The target is a bacterial four-helix bundle protein, and the sequence used here may be only one domain of it: MLYKSHLEVPVFKLAHKLTLEIYRATEKFPRSEIYGIISQLRRAMASIPANIVEGFYRKSRKELIQFLIISRGSCGEVRYFLLLSKDLGYVNVDKYLELDSLVEEIHKQLNGWIRSLKAGA

The binder is a 73-residue minibinder made of short helices, and it starts as: DELTLDTAFGDNPSPETVARLIRAVLDDQFDEVDAIVARIRLKGRIGRNPAIRRYVEARFSPEELARFEAAAQ

Computed backbone of the complex, before any changes:
Amino acid sequence: MLYKSHLEVPVFKLAHKLTLEIYRATEKFPRSEIYGIISQLRRAMASIPANIVEGFYRKSRKELIQFLIISRGSCGEVRYFLLLSKDLGYVNVDKYLELDSLVEEIHKQLNGWIRSLKAGA
Amino acid sequence: DELTLDTAFGDNPSPETVARLIRAVLDDQFDEVDAIVARIRLKGRIGRNPAIRRYVEARFSPEELARFEAAAQ
Repeated sequence: MLYKSHLEVPVFKLAHKLTLEIYRATEKFPRSEIYGIISQLRRAMASIPANIVEGFYRKSRKELIQFLIISRGSCGEVRYFLLLSKDLGYVNVDKYLELDSLVEEIHKQLNGWIRSLKAGA
Repeated sequence: DELTLDTAFGDNPSPETVARLIRAVLDDQFDEVDAIVARIRLKGRIGRNPAIRRYVEARFSPEELARFEAAAQ
């Protein structure tokens, strides 16, 4: 069944929920990072649901796939900045592992969706 | 005794709360997205907290725990 709104899409809901958590987690980062890791991590994370929405409202399967691939690439960027945040001591290990596992789940769902769309061609 | 995503993702849930949330997942009490998030977070707490792990292992059969951990699809 096709979704009527991007708000119903499971991977969008997961990505949006994680975006909110990233905004909250980065509130505790040093102010010296406002234009550094805070900005970069928030931008990379928000790009995931934003590109899902962009692709969702495209008319062709080919265009949808291209935007989902962009979202998938942003998952890698988020995973890097989460690792960096942990290694700099801004995020404790338990929180890092939790957030990284949620990004990995989004990545898996994007891969599954991309494969499904390619198989349907 | 309402179980919510906020309860599952508090800073330091009690072993009793973790066990109740595992039961709720096994009984399909969460929608799809919330169940995914709950499984990821609960598995992490069990893996990293020996007191929680011991409590959960005492309250769930190996079969139930295997179902909880394996149901990713």

The site lies on two helical stretches of the target. One runs from Pro10 to Lys28 and the other from Val93 to Gln109. Its surface is mixed. Pro10, Leu14, Leu97 and Leu102 offer greasy patches, Glu21, Asp94, Glu98 and Glu105 carry negative charge, and Lys13, Lys17, Arg24, Lys28 and Lys95 carry positive charge.

The starting binder meets this surface mainly with its third helix. Binder Val33 covers target Pro10, Lys13 and Leu14, while binder Ile36, Val37 and Ile40 sit against target Ser101, Leu102 and Glu105. Around them are charged contacts: binder Asp34 with target Lys17, binder Arg41 with target Glu21, and binder Arg48 with target Asp94. The structures and the binding outcomes below all come from computation; none has been measured. Each step changes the parent, meaning the best design so far.

Step 1 makes two substitutions on helix 3, Asp34→Glu and Ile40→Leu. With Asp34→Glu and Ile40→Leu, the binder may well bind the target less avidly, by prediction, so the parent stays. In the parent, Asp34 forms a salt bridge with target Lys17, and Ile40 rests on target Ser101, Leu102 and Glu105. The model finds no trustworthy placement for the variant. Both substitutions are conservative, one keeping the charge and the other the greasiness, so the contacts don't explain the loss.

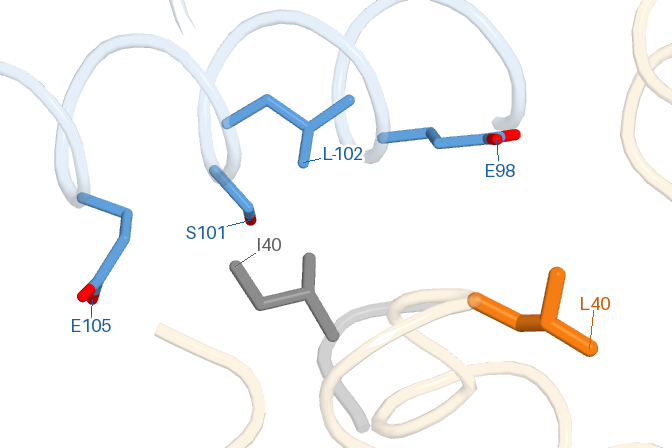
Close-up of Ile40→Leu laid onto the parent's pose, with the old side chain in gray, the new one in orange and target residues Glu98, Ser101, Leu102 and Glu105 in blue. In every panel, a dashed line is a polar contact in that particular model; some don't hold up in repeat predictions, and the text doesn't count them.

Step 2 tries Arg41→Glu, alone. With Arg41→Glu, the binder is expected to bind less tightly, and the parent is kept. Arg41 sits midway along helix 3, where it pairs with target Glu21 and lies against target Glu98, although target Lys95 is an unfavorable positive neighbor. The substitution probably fails because it brings a negative charge to a spot lined by two target glutamates. The variant's pose is too uncertain to show new contacts.

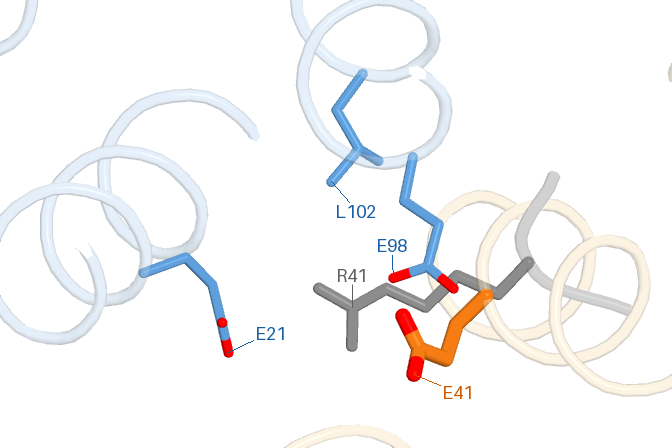
Close-up of Arg41→Glu beside target residues Glu21, Glu98 and Leu102.

Step 3 combines Phe9→Tyr on helix 1 with Arg48→His near the end of helix 3. Phe9→Tyr and Arg48→His may render the binder, relative to the parent, less potent at binding the target, according to the prediction; neither is carried forward. Phe9 makes only a marginal contact with target Glu98. Arg48 does more, lying over target Asp94 and Leu97 and forming a salt bridge with Asp94. Histidine is shorter and mostly uncharged at neutral pH, which may weaken that pairing, but the step doesn't separate the two substitutions, and the modelled placement is unreliable.

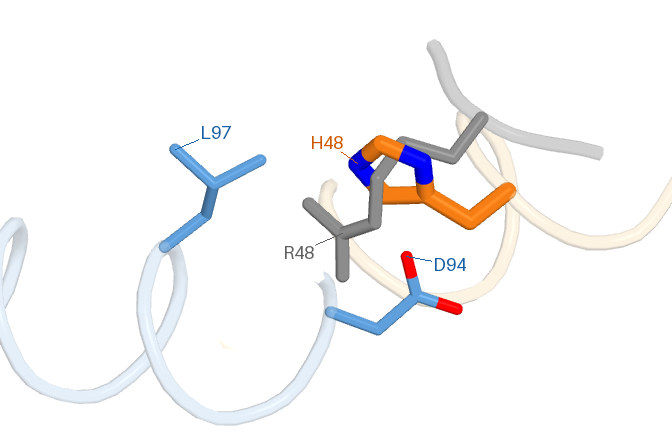
Close-up of Arg48→His beside target residues Asp94 and Leu97.

Step 4 brings Asp34→Lys and Arg41→Asn together. The sequence containing Asp34→Lys and Arg41→Asn is predicted to bind the target more loosely, and the parent is unchanged. Both parent residues make salt bridges, Asp34 with target Lys17 and Arg41 with target Glu21. Lysine at 34 would set positive against positive, and asparagine at 41 has no charge to offer the glutamate. Either could plausibly account for the loss, and no confident new arrangement emerges to decide between them.

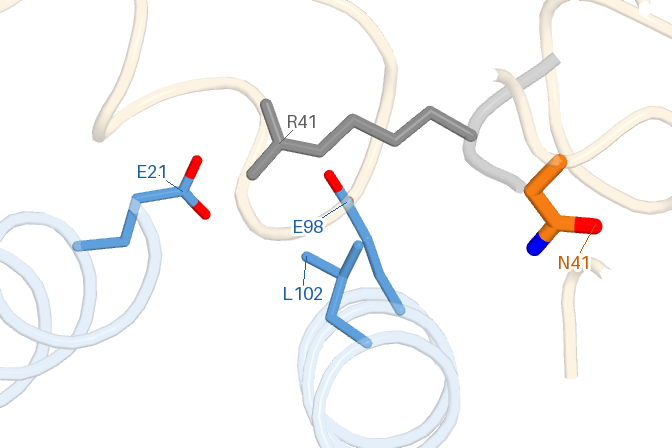
Close-up of Arg41→Asn laid onto the parent's pose, near target residues Glu21, Glu98 and Leu102.

Step 5 places Ile36→Arg and Ile40→Val on the greasy face of helix 3. With Ile36→Arg and Ile40→Val, the binder may well bind the target less avidly, so the prediction leaves the parent in place. Ile36 rests against target Glu105, and Ile40 covers Ser101, Leu102 and Glu105 of the target. An arginine could in principle attract Glu105, yet the pair still scores as a loss and the pose is not dependable. One possible reason is that the pair removes greasy surface at both positions.

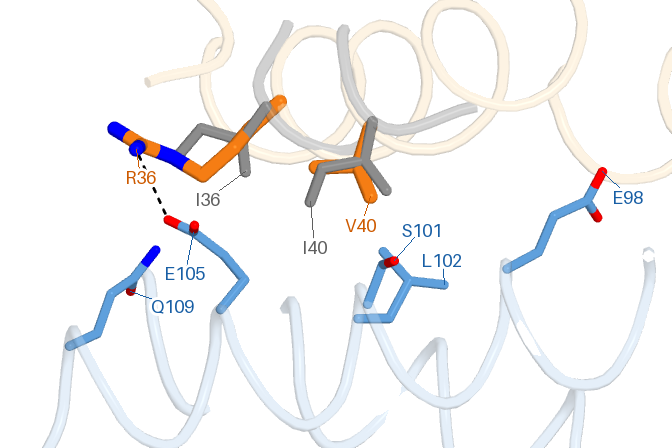
Close-up of Ile36→Arg and Ile40→Val beside target residues Glu98, Ser101, Leu102, Glu105 and Gln109.

Step 6 makes the substitutions Phe9→His and Ile36→Gly. With Phe9→His and Ile36→Gly, the binder is expected to bind less tightly, and the parent carries on. Phe9 contributes little at this stage, whereas Ile36 lies on target Glu105. Glycine has no side chain to cover that residue, and it also tends to loosen a helix, so it is the likelier culprit. That remains a guess, since the two arrive together and the model gives no clear pose.

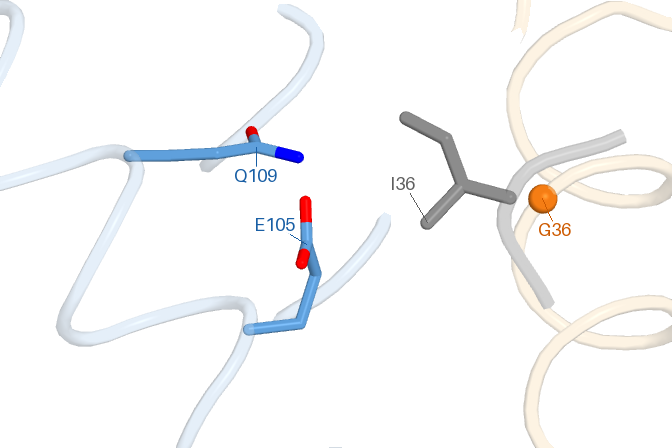
Close-up of Ile36→Gly beside target residues Glu105 and Gln109.

Step 7 pairs Leu5→Glu on helix 1 with Val33→Tyr at the start of helix 3. Leu5→Glu and Val33→Tyr may render the binder, relative to the parent, less potent at binding the target, again as a prediction, and both are dropped. Leu5 has no steady contact with the target in the parent. Val33 is a compact residue held against target Pro10, Lys13 and Leu14, and the much larger tyrosine may not fit there. The variant's position on the target is unsettled, so this isn't confirmed.

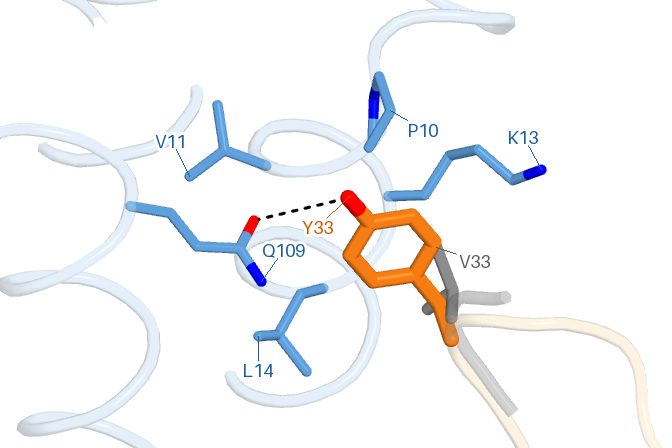
Close-up of Val33→Tyr beside target residues Pro10, Val11, Lys13, Leu14 and Gln109.

Step 8 changes one residue, Ile40→Glu. The sequence containing Ile40→Glu is predicted to bind the target more loosely, and the parent remains. Here the substitution stands alone, so the loss belongs to it. Ile40 sits on target Ser101, Leu102 and Glu105. Glutamate gives up the greasy contact with Leu102 and puts a negative charge near Glu105, which is probably why the modelled complex no longer holds a convincing pose.

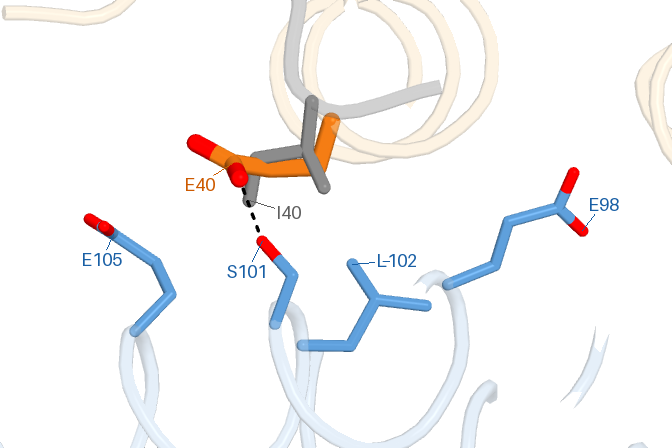
Close-up of Ile40→Glu beside target residues Glu98, Ser101, Leu102 and Glu105.

Step 9 joins Leu5→Tyr to Arg48→Lys. With Leu5→Tyr and Arg48→Lys, the binder may well bind the target less avidly, by prediction, so neither is kept. Lysine retains the positive charge that arginine uses against target Asp94, so charge alone can't explain the result. Arginine's larger head may matter for covering Leu97 as well, or the fault may lie with tyrosine at 5, where the parent's leucine has no lasting target contact. Without a reliable pose, the question stays open.

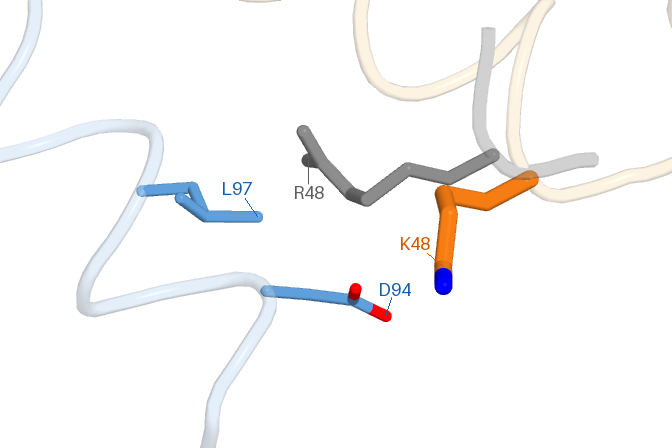
Close-up of Arg48→Lys beside target residues Asp94 and Leu97.

Step 10 tests Gly44→Val on helix 3. With Gly44→Val, the binder is expected to bind more tightly, and the substitution becomes part of the parent. Gly44 has no steady contact with the target, while Val44 lies on target Leu97 and Glu98. The likely reason is simple: a small greasy side chain now fills space that glycine leaves empty. Elsewhere, binder Asp11 gains a salt bridge with target Lys28, binder Arg45 gains one with target Asp94, and binder Val33 reaches target Lys17.

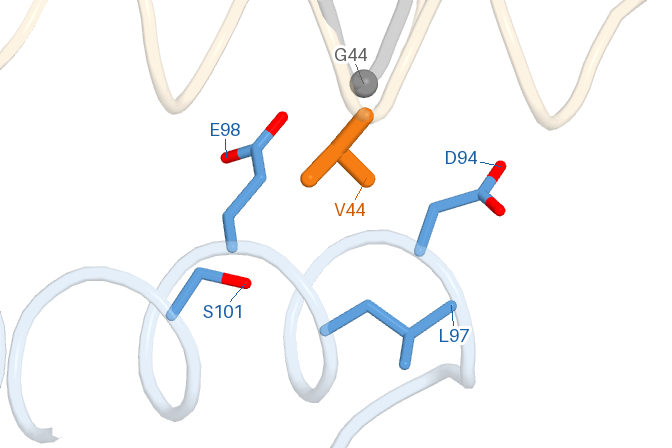
Close-up of Gly44→Val beside target residues Asp94, Leu97, Glu98 and Ser101.

Step 11 adds Arg41→His and Pro50→Glu to the Val44 parent. Arg41→His and Pro50→Glu may render the binder, relative to the parent, far less potent at binding the target, as predicted, and both are set aside. In this parent, Arg41 pairs with target Glu21 and Glu98 and also lies on Leu102. Pro50, on helix 4, has no steady target contact. The contacts can't say which substitution does the damage, and the computed pose carries no confidence.

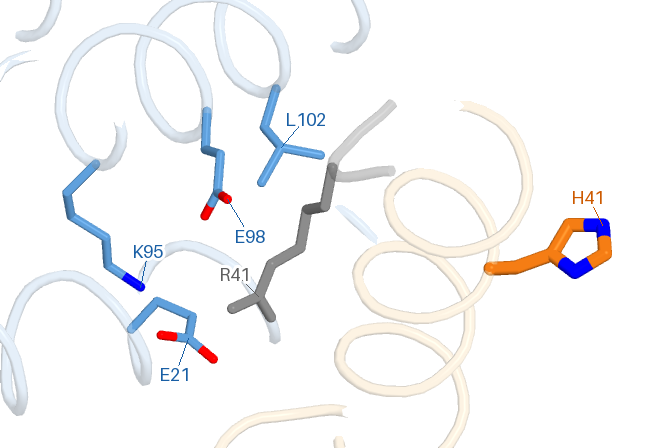
Close-up of Arg41→His laid onto the parent's pose, near target residues Glu21, Lys95, Glu98 and Leu102.

Step 12 tries Arg41→His again, this time with Arg45→Lys. The sequence containing Arg41→His and Arg45→Lys is predicted to bind the target more tightly, and both substitutions join the parent. His41 hydrogen-bonds to target Glu21 and Glu98 and still covers Glu98 and Leu102. It also removes the arginine's full positive charge from beside target Lys95, which may help. Lys45 keeps a salt bridge with Glu98 but gives up the one with Asp94. On helix 1, binder Phe9 now rests on target Glu21, and its backbone hydrogen-bonds to target Lys95, which also pairs with binder Asp11. The credit belongs to the pair.

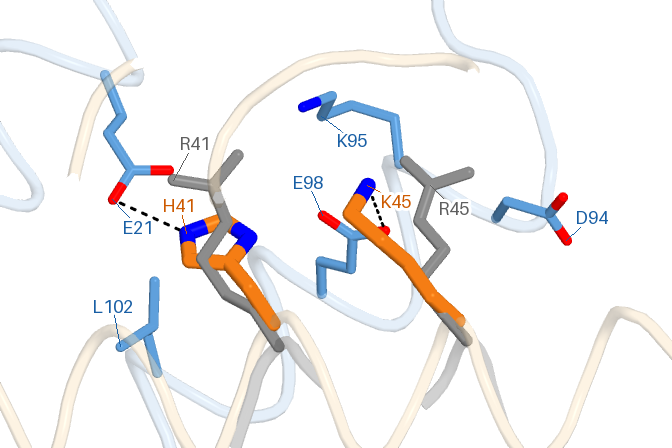
Close-up of Arg41→His and Arg45→Lys beside target residues Glu21, Asp94, Lys95, Glu98 and Leu102.

Step 13 introduces Lys45→Glu and Arg48→Tyr. With Lys45→Glu and Arg48→Tyr, the binder may well bind the target much less avidly, by prediction, and the parent holds. Lys45 pairs with target Glu98, and Arg48 pairs with target Asp94 while lying over Leu97. The new side chains remove both positive charges, and Glu45 adds a negative one facing acidic residues. Repulsion is a reasonable explanation, though the variant has no dependable pose.

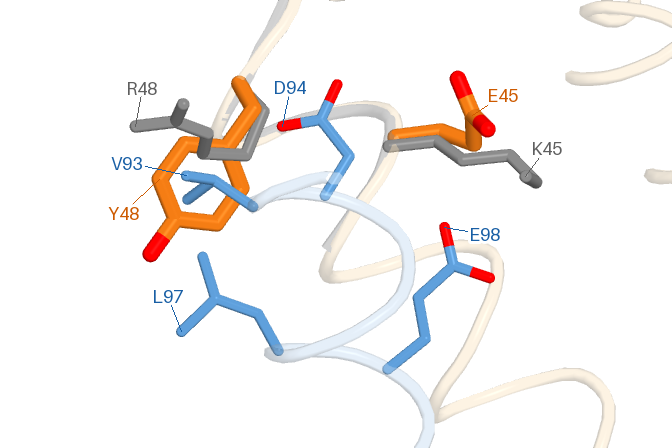
Close-up of Lys45→Glu and Arg48→Tyr laid onto the parent's pose, near target residues Val93, Asp94, Leu97 and Glu98.

Step 14 keeps Lys45→Glu but pairs it with Arg48→Phe. With Lys45→Glu and Arg48→Phe, the binder is expected to bind far less tightly, so the parent is untouched. The same two salt bridges, to target Glu98 and Asp94, are at stake. Phenylalanine could still cover Leu97, but it can't answer Asp94's charge. Loss of positive charge next to an acidic patch again seems the likeliest cause, with the share of each substitution unresolved and the pose doubtful.

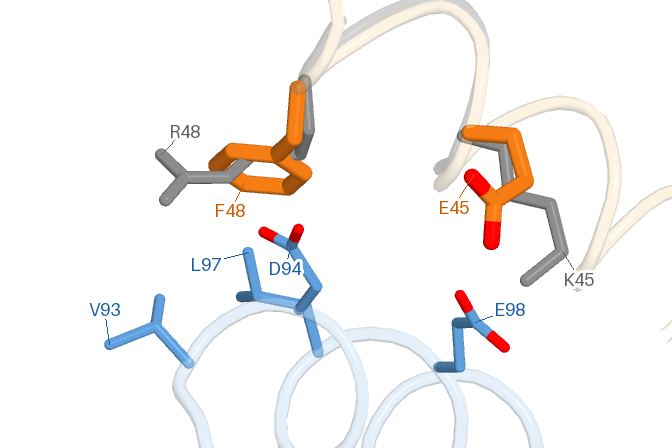
Close-up of Lys45→Glu and Arg48→Phe laid onto the parent's pose, near target residues Val93, Asp94, Leu97 and Glu98.

Step 15 swaps greasy residues for other greasy ones, Phe9→Met and Ile36→Leu. Phe9→Met and Ile36→Leu may render the binder, relative to the parent, more potent at binding the target, in the model's estimate, and both are carried forward. The listed contacts hardly change. Residue 9 still rests on target Glu21 and keeps its backbone hydrogen bond to Lys95, and residue 36 still covers Glu105. The contacts therefore don't explain the gain, which can't be divided between the two.

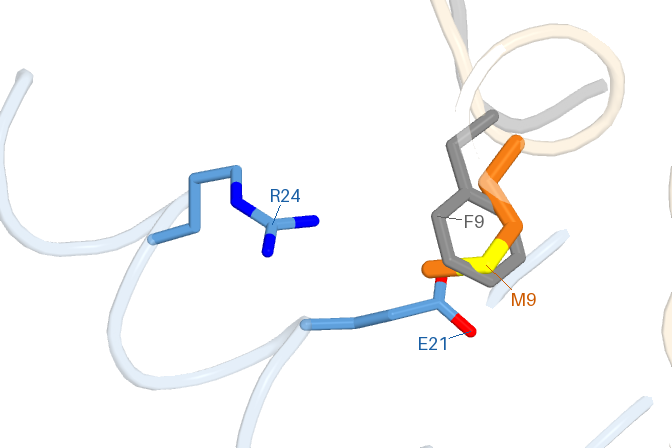
Close-up of Phe9→Met beside target residues Glu21 and Arg24.

Step 16 moves to the far helices with Arg59→His and Glu69→Tyr. The sequence containing Arg59→His and Glu69→Tyr is predicted to bind the target with essentially unchanged tightness, and the parent stays as it is. Arg59 on helix 4 and Glu69 on helix 5 have no steady target contact, and neither do their replacements. A neutral result fits positions that lie away from the interface.

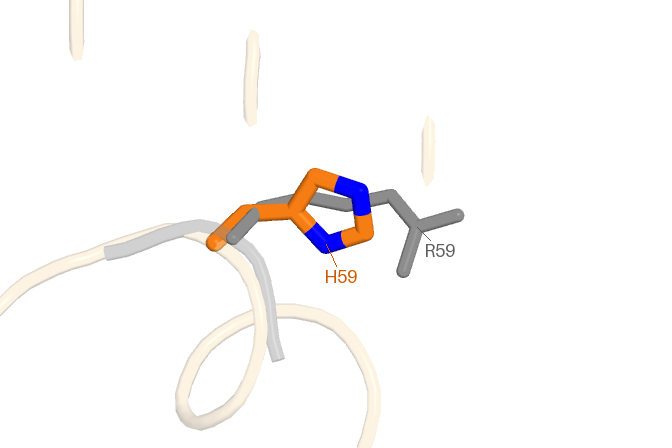
Close-up of Arg59→His, where no target residue is close enough to be drawn.

Step 17 combines Asp31→Gly, in the loop before helix 3, with Pro50→Glu. With Asp31→Gly and Pro50→Glu, the binder may well bind the target much less avidly, by prediction, and neither is retained. Neither parent residue has a steady target contact, so no lost contact accounts for the large drop. An effect on the binder's own fold is possible, but the unreliable pose can't show it.

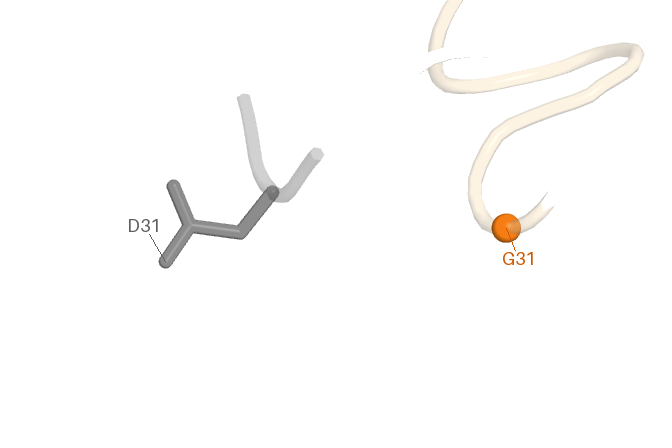
Close-up of Asp31→Gly laid onto the parent's pose, where no target residue is close enough to be drawn.

Step 18 makes Pro50→Glu by itself. With Pro50→Glu, the binder is expected to bind far less tightly, and the parent is kept. This isolates the substitution: on this parent it is enough to cause a large predicted loss, and it may also account for much of the damage in steps 11 and 17. Pro50 doesn't touch the target, so the reason probably lies in the binder's own shape. Proline is rigid and glutamate is not, which may matter just after helix 3.

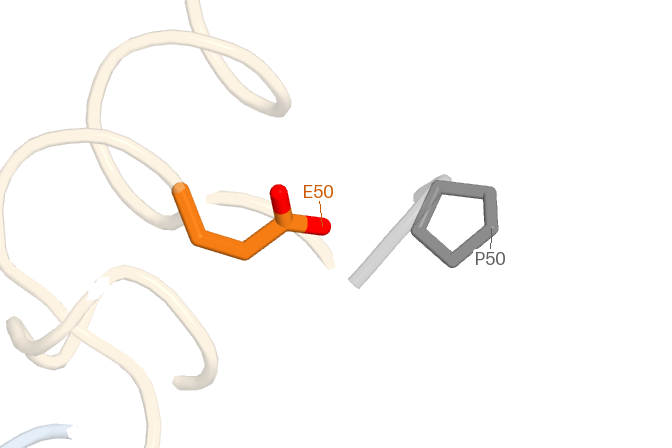
Close-up of Pro50→Glu laid onto the parent's pose, where no target residue is close enough to be drawn.

The best design overall is the parent that emerges from step 15, with Phe9→Met, Ile36→Leu, Arg41→His, Gly44→Val and Arg45→Lys, and it is predicted to bind far better than the starting design: DELTLDTAMGDNPSPETVARLIRAVLDDQFDEVDALVARIHLKVKIGRNPAIRRYVEARFSPEELARFEAAAQ

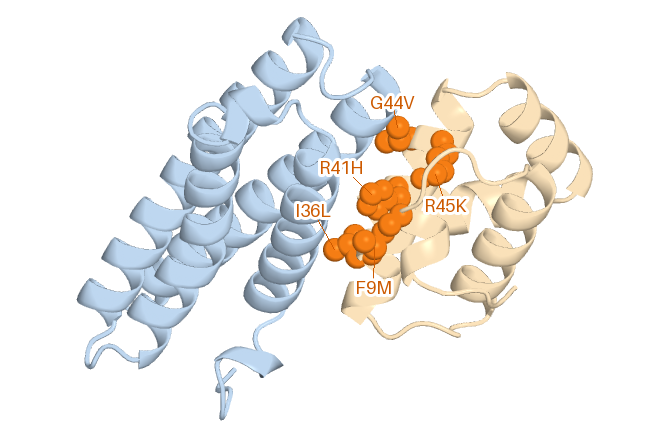
The whole final complex, with the target in pale blue, the binder in pale orange and the side chains that differ from the start as orange spheres.

Taken together, the predictions favor a binder that lays one helix along the target's two helical stretches and matches their mixed surface. Greasy side chains suit the middle of that helix. Val33 serves target Pro10, Lys13 and Leu14; Leu36, Val37 and Ile40 serve Ser101, Leu102 and Glu105; and Val44 fills the space over Leu97 and Glu98. Glutamate at 40 is unfavorable on its own evidence. Leucine and valine there also appear only in losing variants, but always with a second substitution, so the case against them is weaker.

Charge needs to be matched residue by residue. Positive side chains at 45 and 48 suit target Glu98 and Asp94, and every replacement tried for Arg48 loses, though never alone. Asp34 suits Lys17, and Asp11 suits Lys28 and Lys95. At 41, histidine works in company with Lys45, while glutamate is predicted to hurt by itself. Acidic residues facing Glu21, Glu98 or Glu105 are best avoided.

Finally, residues that never touch the target still deserve care. Positions 59 and 69 tolerate the changes tried together there, but Pro50 is best left alone.